The target is hydroxymethylphosphonate dioxygenase: MNEKIELSLCDVLSLSKTPGERVTSLFELMQDHGQSFYDESVTQLEHALQAAHLAKTSHATMEQITAALLHDIGHFLMDEHDEQNHFLAEDWQHETVGAQQLAPFFGKAVTEPIFLHVPAKRYLCSVNADYFNGLSRASQRSYELQGGLMTDAEIAEFEQNPFHHTAVLLRRWDDGAKVKGLKVPDLQEYHTEVESCLEHS

The starting binder is a nanobody, numbered sequentially along its chain: QVQLVESGGGLVQAGGSLRLSCAASGSISSDPTMGWYRQAPGKQRELVATISSKGRTRYADSVKGRFTISRDNAKNTVYLQMNSLKPEDTAVYYCRHFVDTIYIFNLYWGQGTQVTVSS

A model of the two together, with the target as the first chain:
């Protein structure tokens, strides 16, 4: 029997009856699927928690903290640790999948920064010539595979998005969330922030 | 907290030159990336040039080889030397101050200065 290689957040979360139960179900999914390595330094869950911690200690909003915690949720849904050679080529798809999967449950203040945080890398390389040299080799390679420098039109389009400010911050938190052995709060620390960002519809 | 004041715009014939200046004042807490954008009537605002805190530059393809960005850190001022001007360069030119760290992202705009290139 082939194991399901993708999860639907709609299926997982729609069975939950309260916002609190939805957060619990989301965190159980992240715990269960986040133990694979993100890179040589951290697991997927450790990376998510470090990004959320950077956001929180940077006095970010509840939506920004939630976006940081969930920014790589697409990787949790696709079980990508077995496909590391395809990781960089799939970055666009997984950021898009993550934002699309969250959209029934979270507003644009959470989902748009997640969608944009990969383009934010190209943006920062285009507007700040020193940024590229500070990227990891994996991030430099993904930048090149994603198209390298932005065109003038791409820069203008990115900057017109009302959430581009948050996308840039999230990109920086993402860049900094790779510290081996760093102790940060666990998922439960963020229960209130994530619950407050859930939309009732 | 940061104020940006552009100067140096005006009317110039095609093939001519202008030098734009943008002085920054106020509470500057870190070395910014500074840059120039422009917006022609009915068009989107577009990036023209940037210069990082370490002096690295980036230019839009449409201005490469004609425009030069530079900075004077002692005066907190950025310059745009515009040579070989074309009618297509006619726009309002805006100065931008850009600071991005894990703690803070600040983006400040000047009021803009008109550049008009006559044929």
């Amino acid at each position: 029997m082939n194991e399901k290689i993708e999860l639907s957040l709609c299926d997982v979360l729609s069975l939950s009856k309260t916002p609190g139960e939805r957060v619990t179900s989301l965190f159980e999914l992240m715990q269960d699927h986040g133990q694979s390595f993100y890179d040589e330094s951290v697991t997927q869950l450790e990376h998510a928690l470090q990004a959320a911690h950077l956001a929180k200690t940077s006095h970010a909003t509840m939506e920004q903290i939630t976006a940081a915690l969930l920014h790589d949720i697409g990787h949790f849904l696709m079980d990508e640790h077995d496909e590391q050679n395809h990781f960089l080529a799939e970055d666009w798809q997984h950021e898009t999948v993550g934002a699309q999967q969250l959209a029934p449950f979270f507003g644009k203040a959470v989902t748009e920064p997640i969608f944009l945080h990969v383009p934010a890398k190209r943006y920062l390389c285009s507007v700040n010539a020193d940024y590229f040299n500070g990227l990891s080799r994996a991030s430099q390679r993904s930048y090149e595979l994603q198209g390298g420098l932005m065109t003038d039109a791409e820069i203008a389009e990115f900057e017109q998005n009302p959430f581009h400010h948050t996308a840039v911050l999230l990109r920086r938190w993402d860049d900094g969330a790779k510290v081996k052995g760093l102790k940060v709060p666990d998922l439960q620390e963020y229960h209130t922030e994530v619950e407050s960002c859930l939309e009732h519809s | 907290q940061v104020q940006l004041v552009e100067s140096g715009g005006g009317l110039v014939q095609a093939g001519g030159s202008l030098r734009l200046s943008c002085a920054a004042s106020g509470s500057i807490s870190s070395d910014p990336t500074m840059g120039w954008y422009r917006q022609a009537p009915g068009k989107q605002r577009e990036l023209v040039a940037t210069i990082s805190s370490k002096g690295r530059t980036r230019y839009a393809d449409s201005v490469k080889g004609r425009f030069t960005i530079s900075r004077d850190n002692a005066k907190n001022t950025v310059y745009l030397q515009m040579n070989s001007l074309k009618p297509e360069d006619t726009a309002v030119y805006y100065c931008r101050h850009f600071v991005d760290t894990i703690y803070i992202f600040n983006l400040y705009w000047g009021q803009g200065t008109q550049v008009t290139v006559s044929s």

All structures and binding outcomes here are computed predictions, with no measured affinity behind them.

What does R96Y do to the starting template? The binder's R96, in CDR3, hydrogen-bonds to target Y123 and forms a salt bridge with E159.

Prediction: The design scores far below the template, with no reliable pose. Tyrosine cannot pair with E159 by charge, which probably explains the loss.

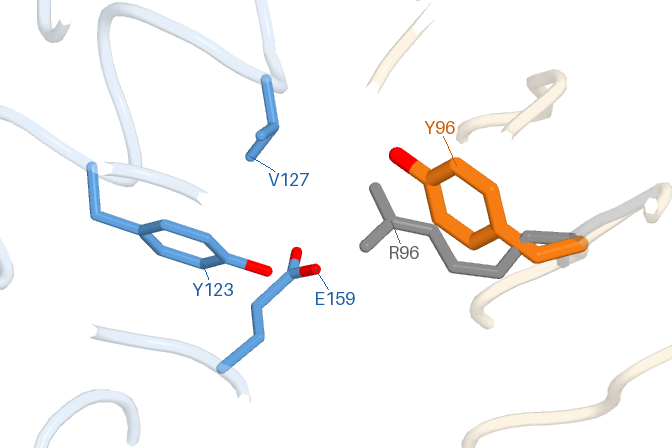
R96Y overlaid on the template's pose near Y123, V127 and E159, with the old side chain gray, the new one orange and target residues blue. Only one of the repeated predictions is pictured each time, with dashes for its possible hydrogen bonds; the text goes by what most predictions agree on, which may be fewer bonds.

How does T101N fare in CDR3, where the threonine only grazes target L169 and R172?

Prediction: It scores level with the template and is not kept. Asparagine makes the same faint contacts, although binder F105 loses its backbone hydrogen bond to target H165. One small polar residue seems able to stand in for another here.

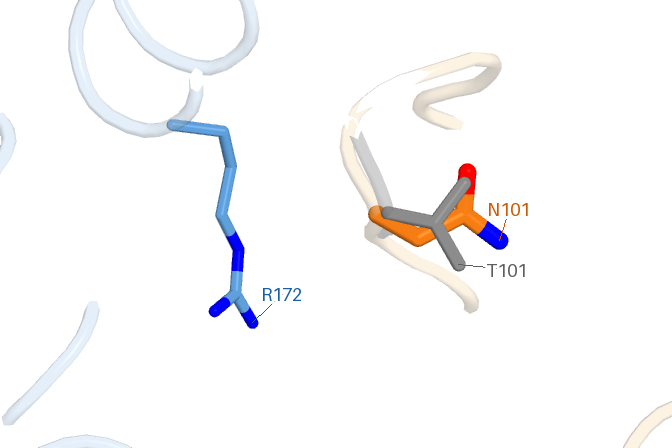
T101N beside target R172.

What about T101V, at that same threonine on the fringe of target L169 and R172?

Prediction: The calculation strongly disfavors it and finds no dependable binding mode. The threonine's sparse contacts do not explain this. Since asparagine is tolerated, polarity may matter here, perhaps for the loop's shape.

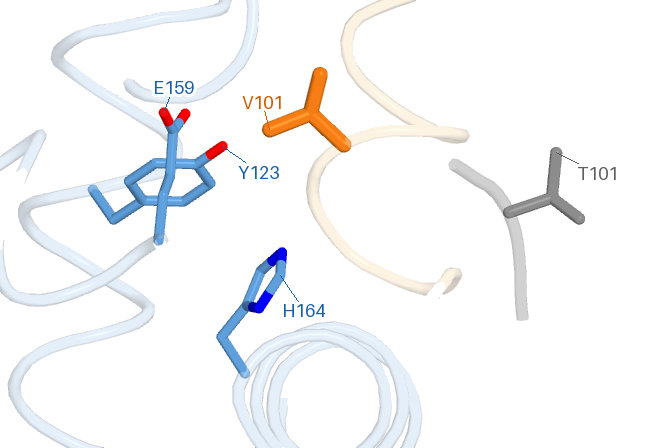
T101V overlaid on the template's pose, with target Y123, E159 and H164.

What follows from R58E, in CDR2, where the arginine rests against target L149?

Prediction: This is a much poorer predicted binder, and its placement is uncertain. The added negative charge may be repelled by a target face that carries D130 and D152.

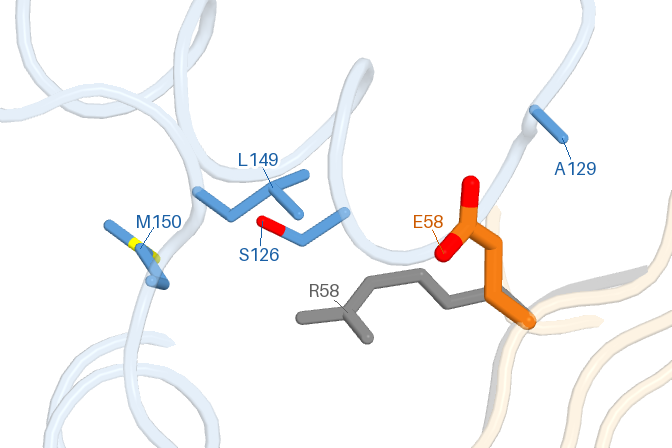
R58E overlaid on the template's pose, with target S126, A129, L149 and M150.

How does F105Y compare? This CDR3 phenylalanine lies against target H165, V168 and L169, and its backbone hydrogen-bonds to H165.

Prediction: The design is favored by the calculation and becomes the template. Tyrosine keeps those contacts, and also touches and hydrogen-bonds to H164. Its ring probably preserves the fit against the helix while its hydroxyl serves the polar edge of the patch.

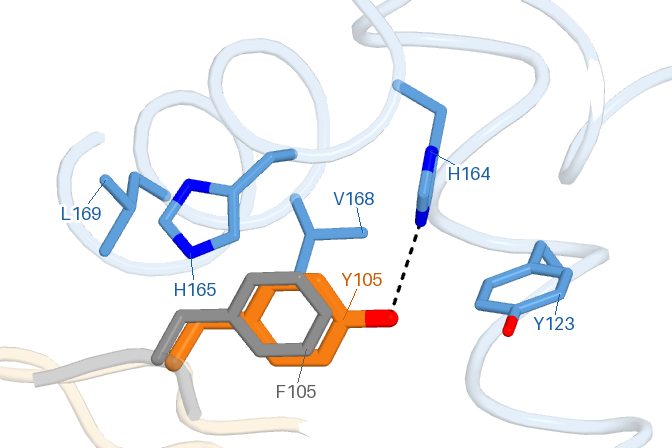
F105Y among target Y123, H164, H165, V168 and L169.

What is the effect of S53A, at a CDR2 serine that just brushes target D130?

Prediction: It scores above the template and is carried forward alongside F105Y. A53 makes a backbone hydrogen bond to D130. A methyl group cannot make that bond itself, so alanine may help by settling the loop into a suitable shape.

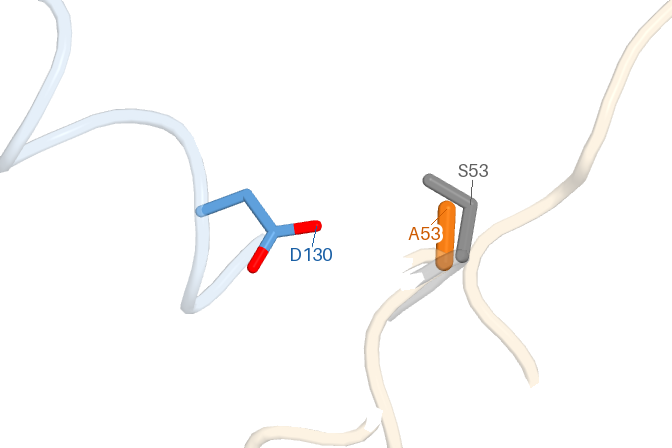
S53A beside target D130.

What happens with Y105H? In the current template, this CDR3 tyrosine hydrogen-bonds to target Y123 and contacts H164, H165, V168 and L169.

Prediction: The result falls far below the template, without a trustworthy pose. Histidine is smaller and more polar than phenylalanine or tyrosine, and likely covers the hydrophobic V168 and L169 less well.

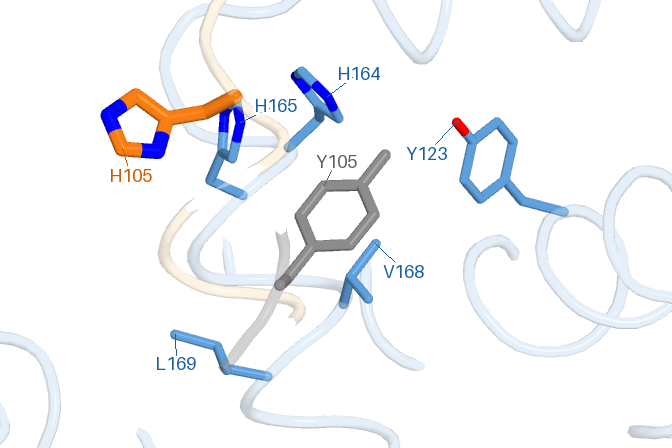
Y105H overlaid on the template's pose, with target Y123, H164, H165, V168 and L169.

Where does R58L land? The CDR2 arginine now touches target A129 and hydrogen-bonds to the backbone of C125 and S126.

Prediction: The two designs score about equally, so the template stays. Leucine keeps only the A129 contact, and binder A53 loses its bond to target D130. Taken with R58E, this suggests that a positive charge is optional here but a negative one is costly.

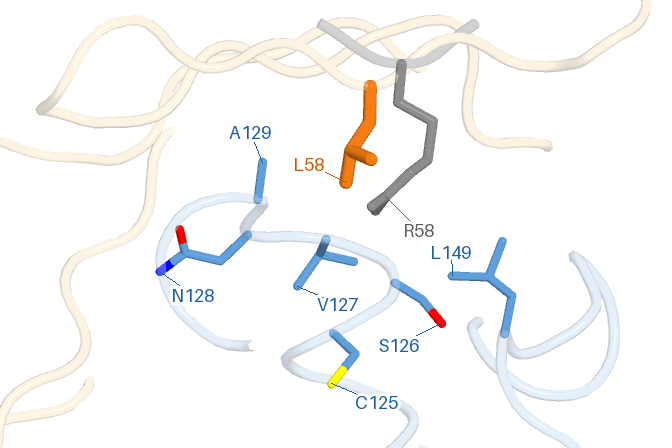
R58L with target C125, S126, V127, N128, A129 and L149.

What does T101Y bring to CDR3, where the threonine still makes only glancing contact with target L169 and R172?

Prediction: It is heavily disfavored, and no convincing complex emerges. The large ring may crowd the loop or the interface. Of the residues tried here, only the small polar ones hold up.

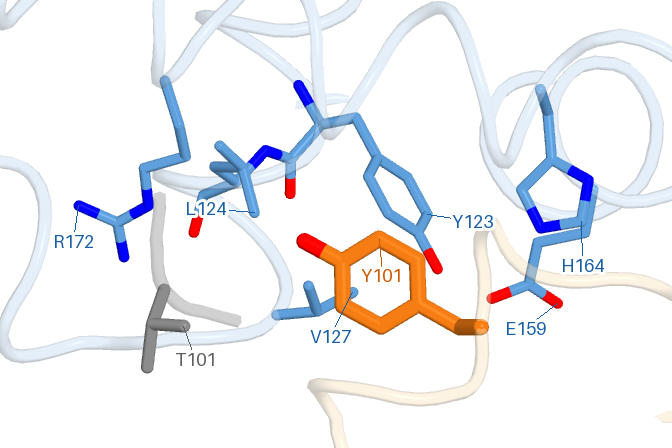
T101Y overlaid on the template's pose, with target Y123, L124, V127, E159, H164 and R172.

How does the CDR2 replacement S52F turn out? The serine sits against target D130 and hydrogen-bonds to it.

Prediction: The design is a far poorer predicted binder, with no well-defined pose. Phenylalanine removes the hydroxyl and puts a bulky nonpolar ring beside a carboxylate, and either change could be responsible.

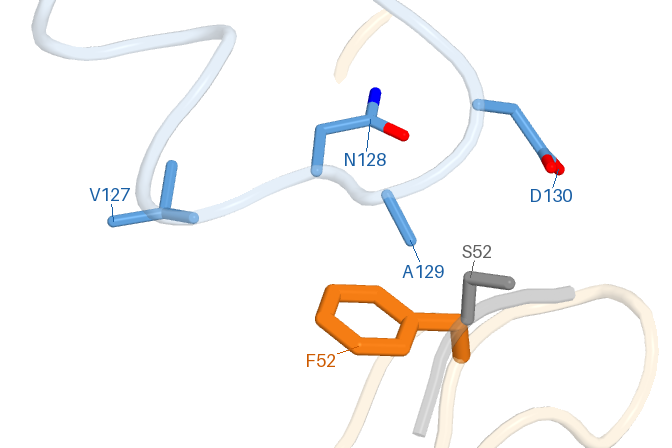
S52F with target V127, N128, A129 and D130.

What comes of D100S? This CDR3 aspartate contacts target L124, hydrogen-bonds to N128, and holds R172 through a salt bridge and a backbone hydrogen bond.

Prediction: It scores well below the template and cannot be placed with confidence. Serine gives up the salt bridge and is probably too small to compensate by filling the space near L124.

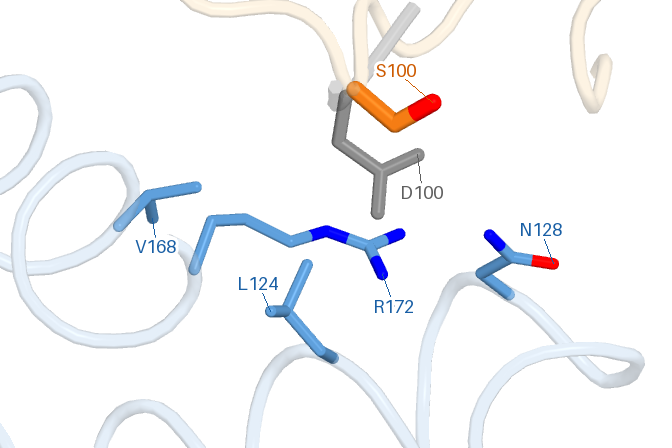
D100S overlaid on the template's pose, with target L124, N128, V168 and R172.

What does R96H do to CDR3, whose arginine still bonds to target Y123 and pairs with E159?

Prediction: The calculation disfavors it by a wide margin and yields no reliable pose. Histidine is shorter and mostly uncharged. Together with R96Y, this points to a need for a long, positive side chain that reaches E159.

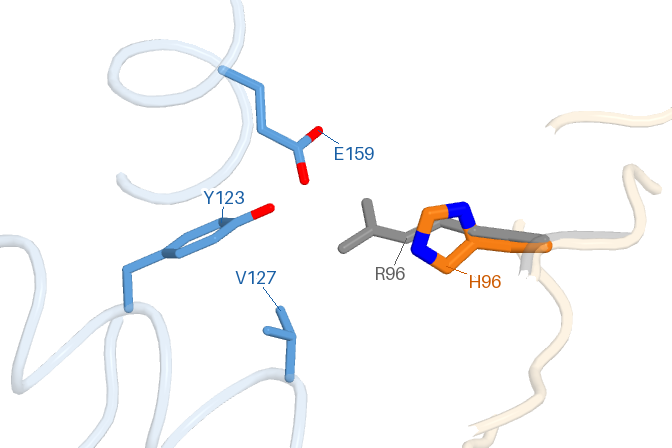
R96H overlaid on the template's pose, with target Y123, V127 and E159.

How does T33N fare in CDR1, where the threonine hydrogen-bonds to N128 in a target loop?

Prediction: The outcome is essentially unchanged, and the replacement is not adopted. Asparagine touches N128 without the hydrogen bond, so that bond seems dispensable as long as contact remains.

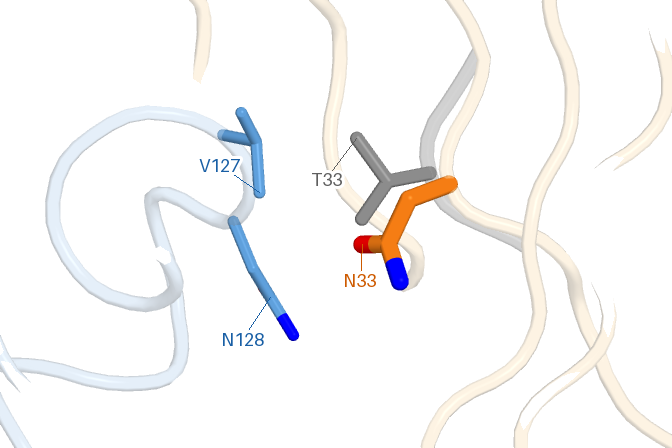
T33N beside target V127 and N128.

What about D100L, at the CDR3 aspartate that touches target L124, bonds to N128 and forms the salt bridge with R172?

Prediction: This is a better predicted binder, and it becomes the template. Leucine nestles against L124, V168 and R172. Hydrophobic contact, which serine could not supply, probably outweighs the lost polar bonds.

The wider interface also shifts, which may contribute. Binder Y37 gains a hydrogen bond to target E159, binder T50 gains one to the V127 backbone, and binder E46 no longer sits close to the like-charged D152. Binder I102 loses its contact with R172 and its backbone bond to S58.

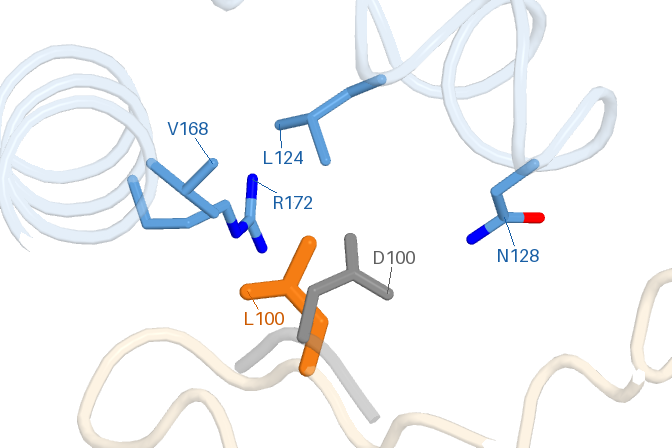
D100L among target L124, N128, V168 and R172.

What is the effect of L107Y, at a CDR3 leucine that only skims target H164 and H165?

Prediction: It scores far below the template. Tyrosine merely grazes E159 and H164. Binder Y37 and T50 lose their new hydrogen bonds, and binder E46 again approaches target D152. New bonds from binder L47 to D152 and R96 to Y123 do not make up the difference. The larger ring may nudge the nanobody into a less suitable position.

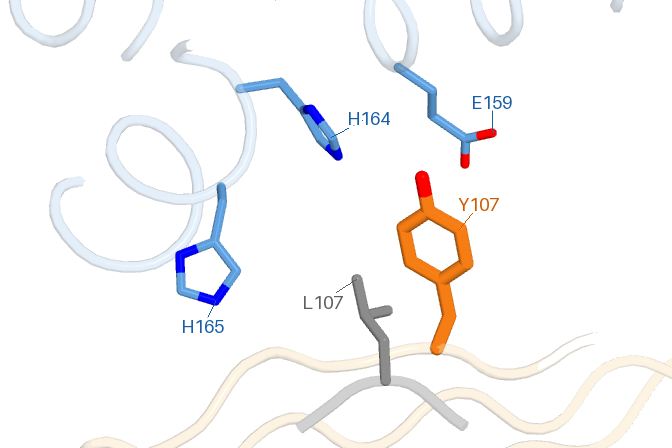
L107Y with target E159, H164 and H165.

What follows from Y103E, where the CDR3 tyrosine leans on L54 in a target helix?

Prediction: The design is strongly disfavored, with no credible pose. A charged glutamate is likely a poor substitute for an aromatic ring against leucine.

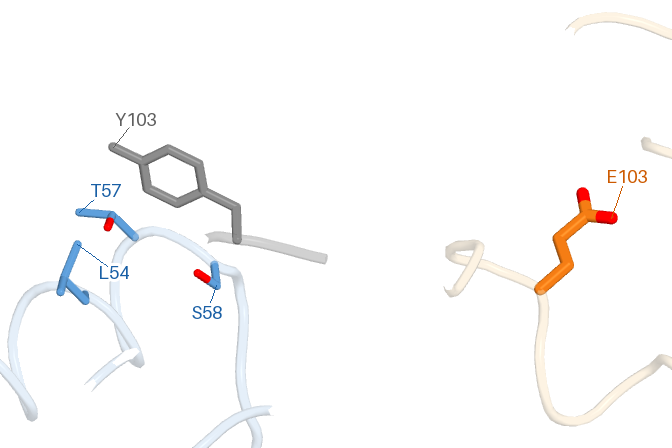
Y103E overlaid on the template's pose, with target L54, T57 and S58.

Which design is best overall? It combines S53A, D100L and F105Y, and is a far better predicted binder than the start, with a confidently modelled interface: QVQLVESGGGLVQAGGSLRLSCAASGSISSDPTMGWYRQAPGKQRELVATISAKGRTRYADSVKGRFTISRDNAKNTVYLQMNSLKPEDTAVYYCRHFVLTIYIYNLYWGQGTQVTVSS

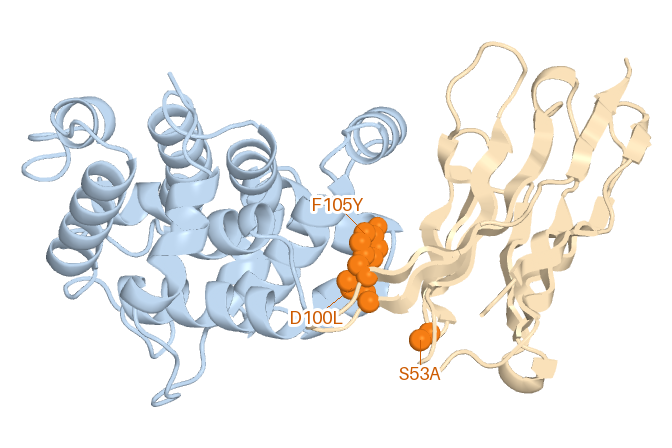
The final complex, with the target pale blue, the binder pale orange and the side chains that differ from the start as orange spheres.

What does this target want from a binder? In CDR3, the predictions favor hydrophobic coverage of the target's helices: leucine at 100 against L124, V168 and R172, tyrosine at 103 against L54, and tyrosine at 105 against H165, V168 and L169. They also favor arginine at 96, paired with target E159. Binder F98 and I102 add contacts with target V127 and L54, though neither was varied.

In CDR2, the predictions favor small residues around target D130, with serine at 52 and alanine at 53, while binder R56 supplies a salt bridge. Position 58 accepts arginine or leucine, and positions 33 and 101 accept threonine or asparagine.

The calculations argue against glutamate at 58 or 103, bulky rings at 52, 101 or 107, tyrosine or histidine at 96, serine at 100, valine at 101 and histidine at 105. Even positions that scarcely touch the target, such as 101 and 107, can change predicted binding sharply.